# Antibody Fv variants against ThiS

The target was the sulfur carrier protein ThiS from Burkholderiales.

Target sequence: MSRNANLTTPAPARSATAAPTGDARRNIRFNGEAMQTAAPTLQALLDARGLDPTRQAFVCAVNGTFVPRTRWAGQVLAADDCVDIITPVVGG

Starting Fv, numbered sequentially along each chain: VH: QVQLVQSGAEVKKPGASVKVSCKAFGYTSTDYAMHWVRQAPGQGLEWVGWIILAVGIANYAQKFQGRVTMTRDTSISTAYMELSRLRSDDTAVYYCARRNPPDLTRFIWGQGTMVTVSS VL: DIQMTQSPSSVSASVGDRVTIACRASESITKYLNWYQQRPGKAPQLLIYAASSLESGVPSRFSGSGSGTDFTLTINSLQPEDFATYYCQQHLSFRLTFGGGTKLEIK

Folding the sequences together gives this model.
């Protein structure tokens, strides 16, 4: 039995969705909004949200501390982290 | 130990501009934001904005948007805040502040710069 | 922006008294809360960081507690030098915000 692309009907019991496992997800804040994520790092979160600083300039902070682009892949996300994406006014 | 030293007091007329400097001494990273905070006489502390010295990118409180410009010179570890079209209610002590590694929950503050706006 | 509500706005007390000052955040800031003391004519001085950690050189009569939205600064056995204004500050957000201050006056 295959799942059809009919978007108006619910899938029956064998919906093997791509949802992450419950143990991998954690609550974070993203620009002030609560969300759940399975992303292990800031880079993974940005990738999952389609955010690319070469298309539109932005900076990132985690818990009020600026995270340089070179450190995004190493920035581990923990439960209750506050991630801010800031479109800056360039000062100089 | 990091230390922040600000420029001296300024007296200005309404409509003028003022530029305050904040020089960092000691071991410092330019990756951290330099925040600016002001305090009018008898009033509380009010955040003005921040600049990240390494990249020169700034963010301002909405109240100051369009009147404040933050800049830096990384060669001398100095941040600047310029406030234009001054009004009497801009009279305040202006502080710079930043996180103080290795514990990034701590902040250090400059000594403050009194800016007086009077006719 | 995360709003910080500080109470009381002023308190009169005597040397030797115990005083508590409350600070409430409009949303959870976990433990990203600092307390400052400002003596008249002086810059703010850090007292407490990370909600409960004492800054070096601060007397043990000062203590901080709380997490999330509700925070308390306690001063046990007030000394003459403690009559000052106290501010809380959140730094979970890149856009810092401060409580309105609590002026502690001698009775």
């Amino acid at each position: 039995m295959s799942r059809n692309a009919n978007l108006t009907t619910p899938a029956p019991a064998r919906s093997a969705t791509a949802a992450p496992t419950g143990d991998a997800r954690r609550n974070i804040r993203f620009n002030g909004e609560a969300m759940q994520t399975a992303a292990p790092t800031l880079q993974a979160l940005l990738d999952a949200r389609g955010l690319d600083p070469t298309r539109q300039a932005f900076v990132c902070a985690v818990n009020g501390t600026f995270v340089p682009r070179t450190r995004w892949a190493g920035q581990v996300l923990a439960a209750d982290d506050c991630v801010d994406i800031i479109t800056p006014v360039v000062g100089g | 130990q990091v230390q922040l030293v600000q420029s001296g007091a300024e007296v200005k007329k309404p409509g003028a501009s003022v530029k305050v400097s904040c020089k960092a001494f000691g071991y410092t990273s330019t990756d951290y934001a330099m925040h600016w905070v002001r305090q009018a006489p008898g009033q509380g502390l009010e955040w003005v904005g921040w600049i990240i010295l390494a990249v020169g990118i700034a963010n301002y409180a909405q109240k100051f948007q369009g009147r404040v410009t933050m800049t830096r010179d990384t060669s001398i570890s100095t941040a600047y805040m310029e406030l234009s079209r001054l009004r009497s209610d801009d009279t305040a002590v202006y502080y710079c502040a930043r996180r103080n590694p290795p514990d990034l929950t701590r902040f250090i503050w400059g000594q403050g710069t009194m800016v007086t706006v009077s006719s | 922006d995360i709003q910080m509500t500080q109470s009381p706005s002023s308190v009169s007390a005597s040397v030797g008294d115990r005083v508590t000052i409350a600070c409430r955040a409009s949303e959870s800031i976990t433990k990203y809360l600092n307390w400052y003391q400002q003596r008249p004519g002086k810059a703010p001085q850090l007292l407490i960081y990370a909600a409960s950690s004492l800054e070096s050189g601060v007397p043990s009569r000062f203590s901080g507690s709380g997490s999330g939205t509700d925070f308390t600064l306690t001063i046990n056995s007030l000394q003459p030098e403690d009559f000052a204004t106290y501010y809380c500050q959140q730094h979970l957000s890149f856009r810092l915000t401060f409580g309105g201050g609590t002026k502690l006056e001698i009775k």

Every structure and every gain, loss or lack of change described here was computed, not measured.

## CDR-L3 and CDR-H2 at the target's Gly64 loop and C-terminus

The light-chain Phe94Thr mutant was predicted to bind much more tightly than the starting design and became the current lead. In CDR-L3, the phenylalanine had lain against target Ala61, Gly64, Phe66 and Ile86. Threonine kept only the Gly64 contact, but the pose shifted and heavy-chain Arg99 gained packing against target Thr65. The smaller side chain may have let the Fv settle better around this loop.

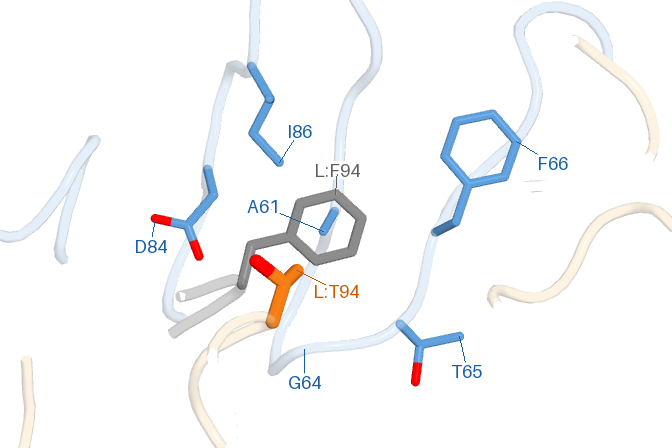
Light-chain Phe94Thr, with the old side chain in gray, the new one in orange, and target Ala61, Gly64, Thr65, Phe66, Asp84 and Ile86 in blue. These views use one predicted model apiece and draw its polar contacts as dashes; the text goes by what most predictions agree on, which may be fewer bonds.

Adding light-chain Ser93Thr tightened predicted binding further, and the mutation was kept. Serine had only grazed target Gly64 and Asp84, and threonine also brushed Cys82. Such faint contacts hardly explain the gain, though the branched side chain may have steadied CDR-L3.

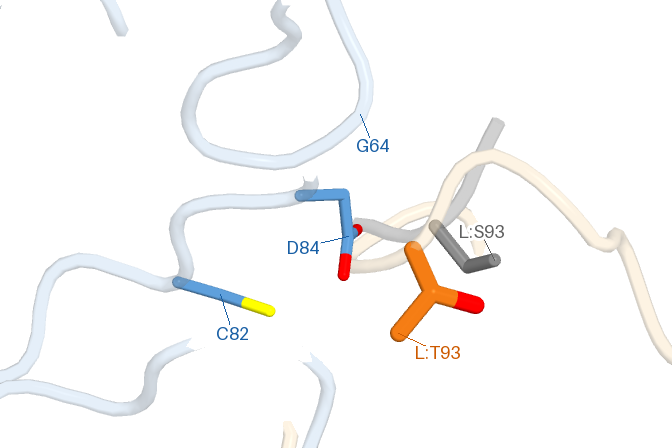
Light-chain Ser93Thr beside target Gly64, Cys82 and Asp84.

Heavy-chain Gly56Ala left predicted binding about the same and was not carried forward. This CDR-H2 glycine had formed backbone hydrogen bonds with target Gly91 and Gly92. Alanine made no lasting contact, while heavy-chain Tyr60 gained one with target Val89. Either that compensated, or the bonds to the target's tail were worth little.

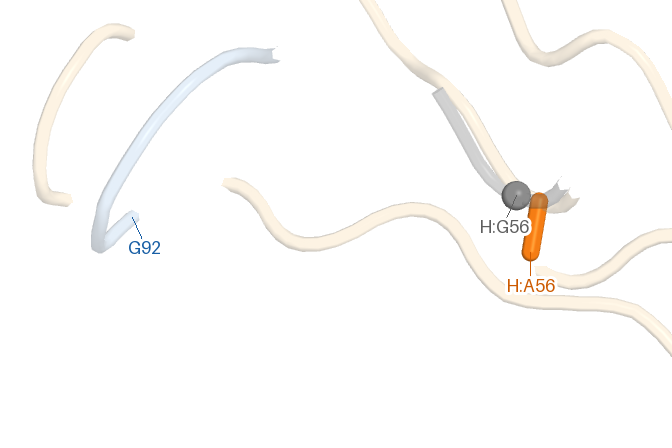
Heavy-chain Gly56Ala with target Gly92.

With light-chain Thr94Leu, the Fv was predicted to bind more weakly, so threonine stayed. In the current lead, threonine touched target Gly64 and Phe66, whereas leucine touched Ala61 and Gly64. The pose moved, and heavy-chain Arg99 gained a hydrogen bond to the backbone of target Asn63. However, heavy-chain Ala33 and Trp50 lost contact with target Phe66, and heavy-chain Ile52 with target Val59. Together with the phenylalanine result, this suggested that bulk here disturbed the seating of the Fv.

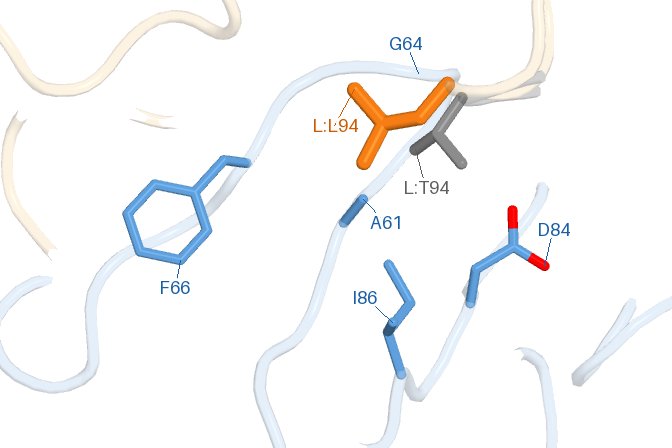
Light-chain Thr94Leu among target Ala61, Gly64, Phe66, Asp84 and Ile86.

## Contacts around target Asn63 and Phe66

Light-chain Leu92Arg made no clear difference to predicted binding and was set aside. The CDR-L3 leucine had rested on target Asn63 and Cys82 while its backbone hydrogen-bonded to that of Gly64. Arginine preserved the last two contacts and traded Asn63 for a hydrogen bond to the backbone of target Asp80. Light-chain Ser28 also lost its backbone bond to target Arg29, so gains and losses may have cancelled.

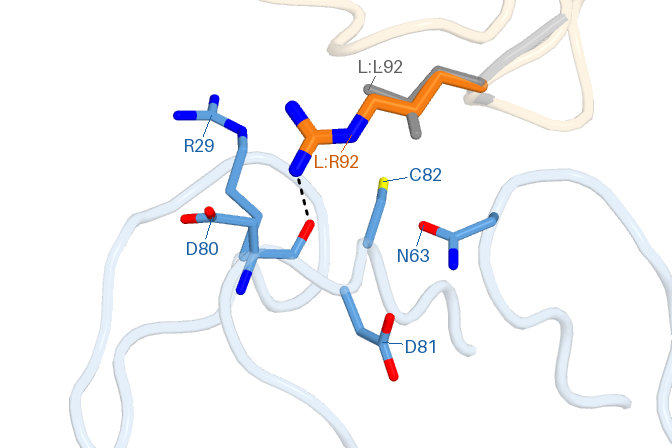
Light-chain Leu92Arg near target Arg29, Asn63, Asp80, Asp81 and Cys82.

The light-chain Tyr32Arg mutant was predicted to bind much more weakly and was dropped. In CDR-L1, tyrosine had both packed against and hydrogen-bonded to target Asn63. Arginine kept only the packing, and heavy-chain Ile57 lost touch with target Val59. One possible cost, beyond these small contact changes, was a positive charge placed at the interface without an acidic partner.

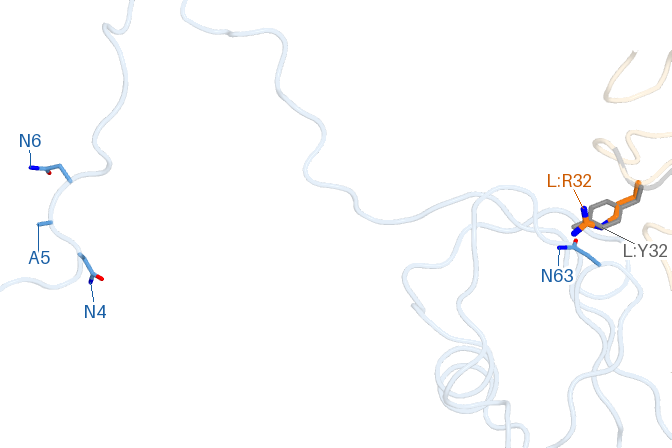
Light-chain Tyr32Arg with target Asn4, Ala5, Asn6 and Asn63.

Tighter binding was predicted for heavy-chain Ala33Met, which joined the current lead. Both residues at this CDR-H1 position contacted target Phe66, but with methionine the pose shifted and heavy-chain Asp31 also reached the ring. Heavy-chain Tyr32, Trp50 and Ile57 lost their respective contacts with target Thr65, Phe66 and Val59. The long, flexible, nonpolar side chain plausibly covered the aromatic ring well enough to outweigh those losses.

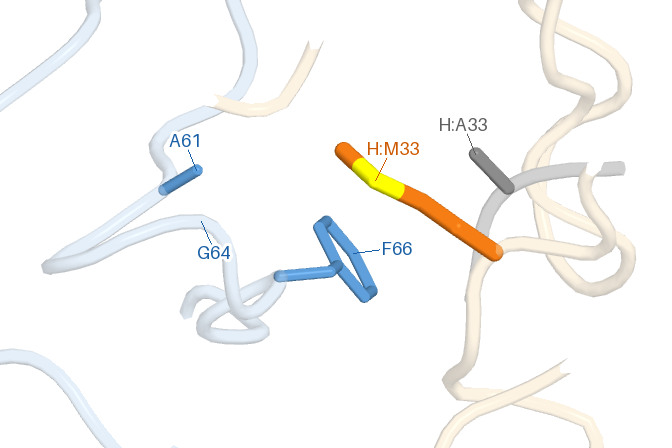
Heavy-chain Ala33Met beside target Ala61, Gly64 and Phe66.

Light-chain Leu92Arg, repeated on this new background, again had a neutral predicted effect and was not kept. As before, arginine held target Gly64 and Cys82 and exchanged Asn63 for the Asp80 backbone, while light-chain Ser28 lost its bond to target Arg29. This time the new side chain also lay close to the like charge of Arg29, with no evident net penalty.

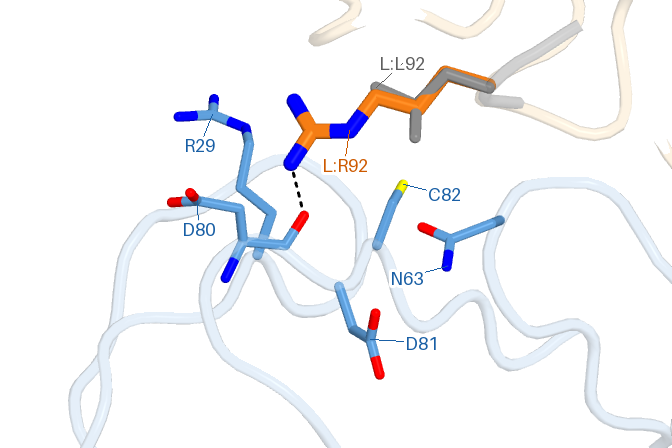
Light-chain Leu92Arg with target Arg29, Asn63 and Asp80 through Cys82.

## CDR-H2 and the ends of the target chain

The heavy-chain Ala58Arg mutant was predicted to bind about as tightly as the current lead, which stood. Alanine had made backbone hydrogen bonds with target Arg3 and Ala5. Arginine found no stable partner, although heavy-chain Ile57 regained its contact with target Val59.

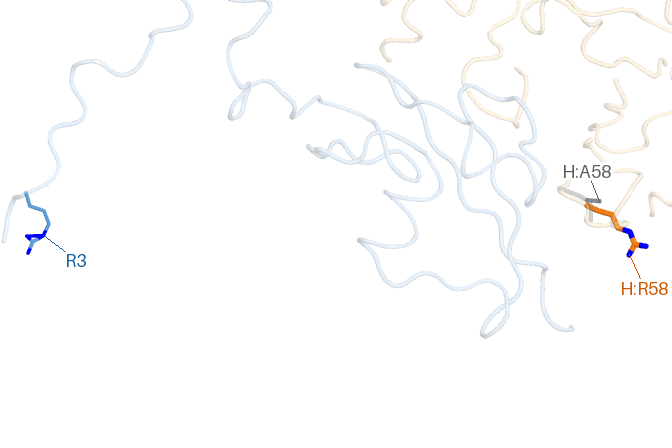
Heavy-chain Ala58Arg with target Arg3.

Heavy-chain Ala58Gly likewise left predicted affinity unchanged and was not adopted. Glycine lost the same backbone bonds, this time with nothing gained elsewhere. Since both a large residue and a minimal one gave them up without cost, the hold on the target's N-terminus probably contributed little.

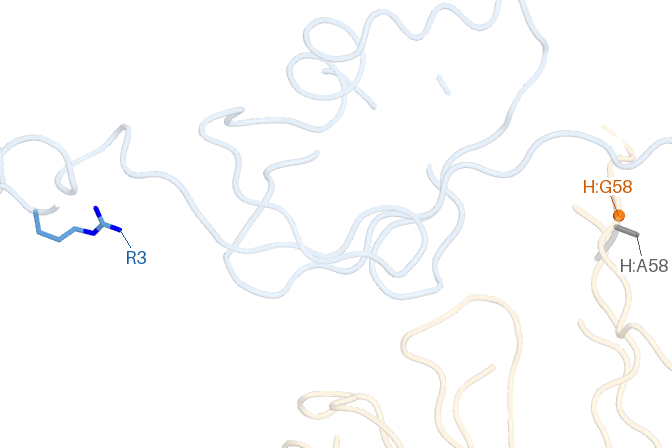
Heavy-chain Ala58Gly with target Arg3.

No appreciable change in binding was predicted for heavy-chain Ile57Met, and isoleucine remained. Either side chain lay against target Pro88. In the shifted pose, heavy-chain Gly56 formed backbone hydrogen bonds with target Gly91 and Gly92, as did heavy-chain Ala58 with target Val89, while heavy-chain Arg99 stopped packing against target Thr65. Extra bonds to a presumably mobile tail brought no net benefit.

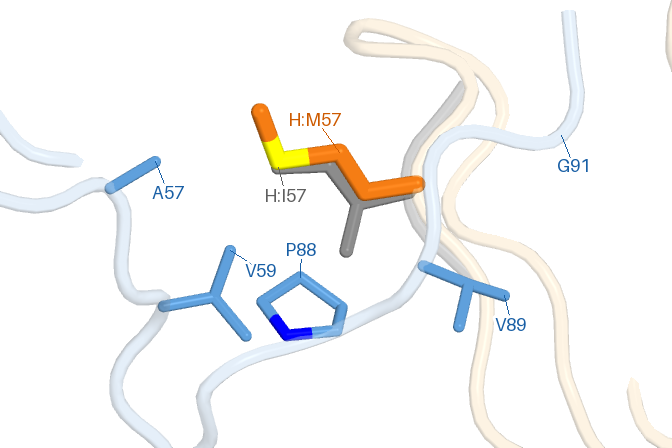
Heavy-chain Ile57Met near target Val59, Pro88, Val89 and Gly91, with the old binder laid onto the new pose.

## The CDR-L1 and CDR-H1 loops

Light-chain Glu27Tyr was predicted to be neutral for binding and was left out. A salt bridge to target Arg29 gave way to packing against the same residue. Arginine can pair with either a carboxylate or an aromatic ring, and the two seemed comparable here, even though light-chain Ser28 lost its backbone bond to Arg29.

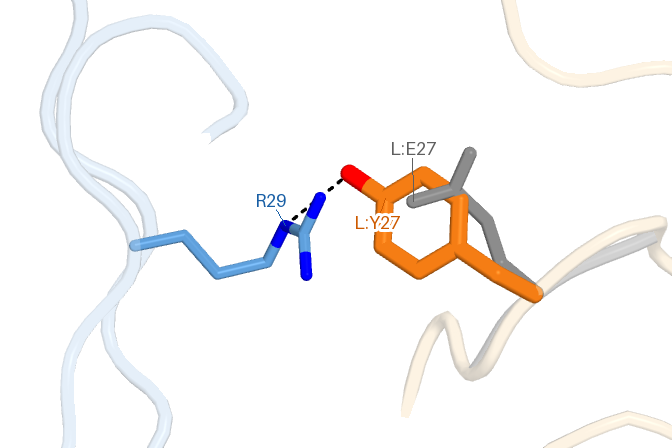
Light-chain Glu27Tyr beside target Arg29.

Predicted binding also held level with light-chain Ser28Glu, so serine was retained. The pose moved, but the hydrogen bond to target Arg29 survived. That bond came from the binder's backbone, which may explain why the side chain mattered little.

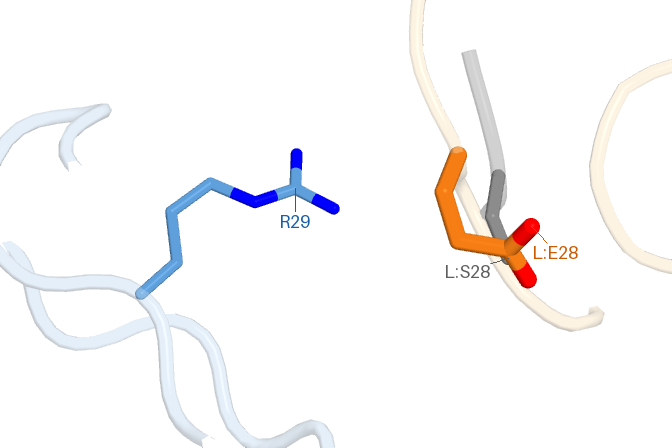
Light-chain Ser28Glu beside target Arg29.

The light-chain Tyr32Asn mutant roughly matched the current lead in predicted binding and did not replace it. Asparagine made no persistent contact, giving up both the hydrogen bond and the packing with target Asn63. Losing tyrosine's contacts was therefore tolerable, and the earlier penalty at this position more likely arose from arginine's own charge or length.

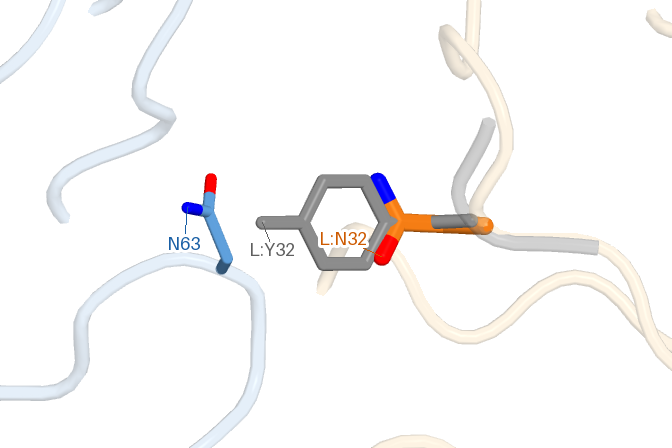
Light-chain Tyr32Asn with target Asn63.

Heavy-chain Tyr32Leu weakened predicted binding and was discarded. This CDR-H1 tyrosine had only skimmed target Phe66, and leucine skimmed Thr65 instead. Elsewhere, heavy-chain Asp31 lost its packing against target Pro68, and heavy-chain Arg99 its packing against target Thr65. The aromatic ring may have served mainly to position nearby residues.

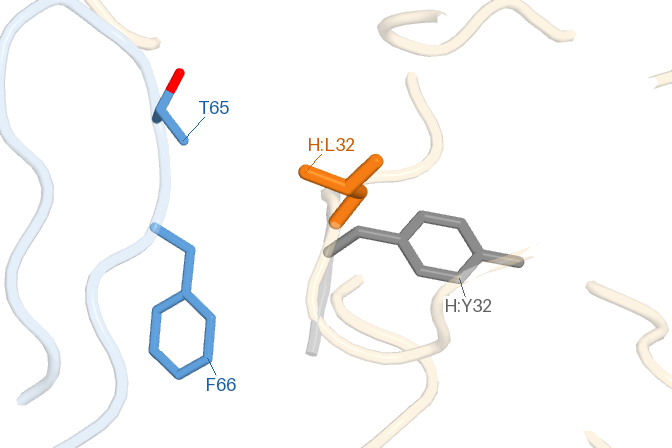
Heavy-chain Tyr32Leu near target Thr65 and Phe66.

## The interface as a whole

The best design combined light-chain Ser93Thr/Phe94Thr with heavy-chain Ala33Met. It was predicted to bind much more tightly than the starting Fv, and its interface was modelled with confidence.

Final sequences: VH: QVQLVQSGAEVKKPGASVKVSCKAFGYTSTDYMMHWVRQAPGQGLEWVGWIILAVGIANYAQKFQGRVTMTRDTSISTAYMELSRLRSDDTAVYYCARRNPPDLTRFIWGQGTMVTVSS VL: DIQMTQSPSSVSASVGDRVTIACRASESITKYLNWYQQRPGKAPQLLIYAASSLESGVPSRFSGSGSGTDFTLTINSLQPEDFATYYCQQHLTTRLTFGGGTKLEIK

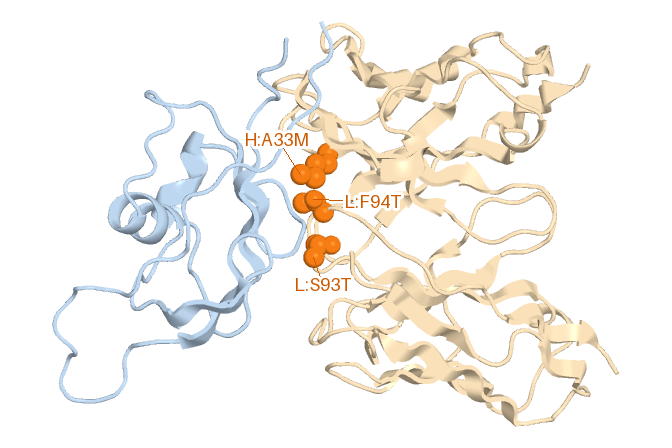
The final complex, with the target in pale blue, the binder in pale orange and the side chains that differ from the start as orange spheres.

The predictions favored a binder centered on the target loop from Asn63 to Phe66. On the light chain, this meant a small residue, threonine, at position 94 against target Gly64, another threonine at 93, and a backbone hydrogen bond from 92 to Gly64. On the heavy chain, it meant nonpolar methionine at 33 against target Phe66 and aromatic tyrosine at 32. Heavy-chain Arg99 hydrogen-bonded to target Gly64 and Thr65, while heavy-chain Trp50 and Ile52 together covered target Ile86, Val59 and Phe66, although these three binder residues were never varied.

Mutations facing target Arg29 or either end of the target chain made little predicted difference. The choices to avoid, by these estimates, were bulky hydrophobic residues at light-chain 94, arginine at light-chain 32 and leucine at heavy-chain 32.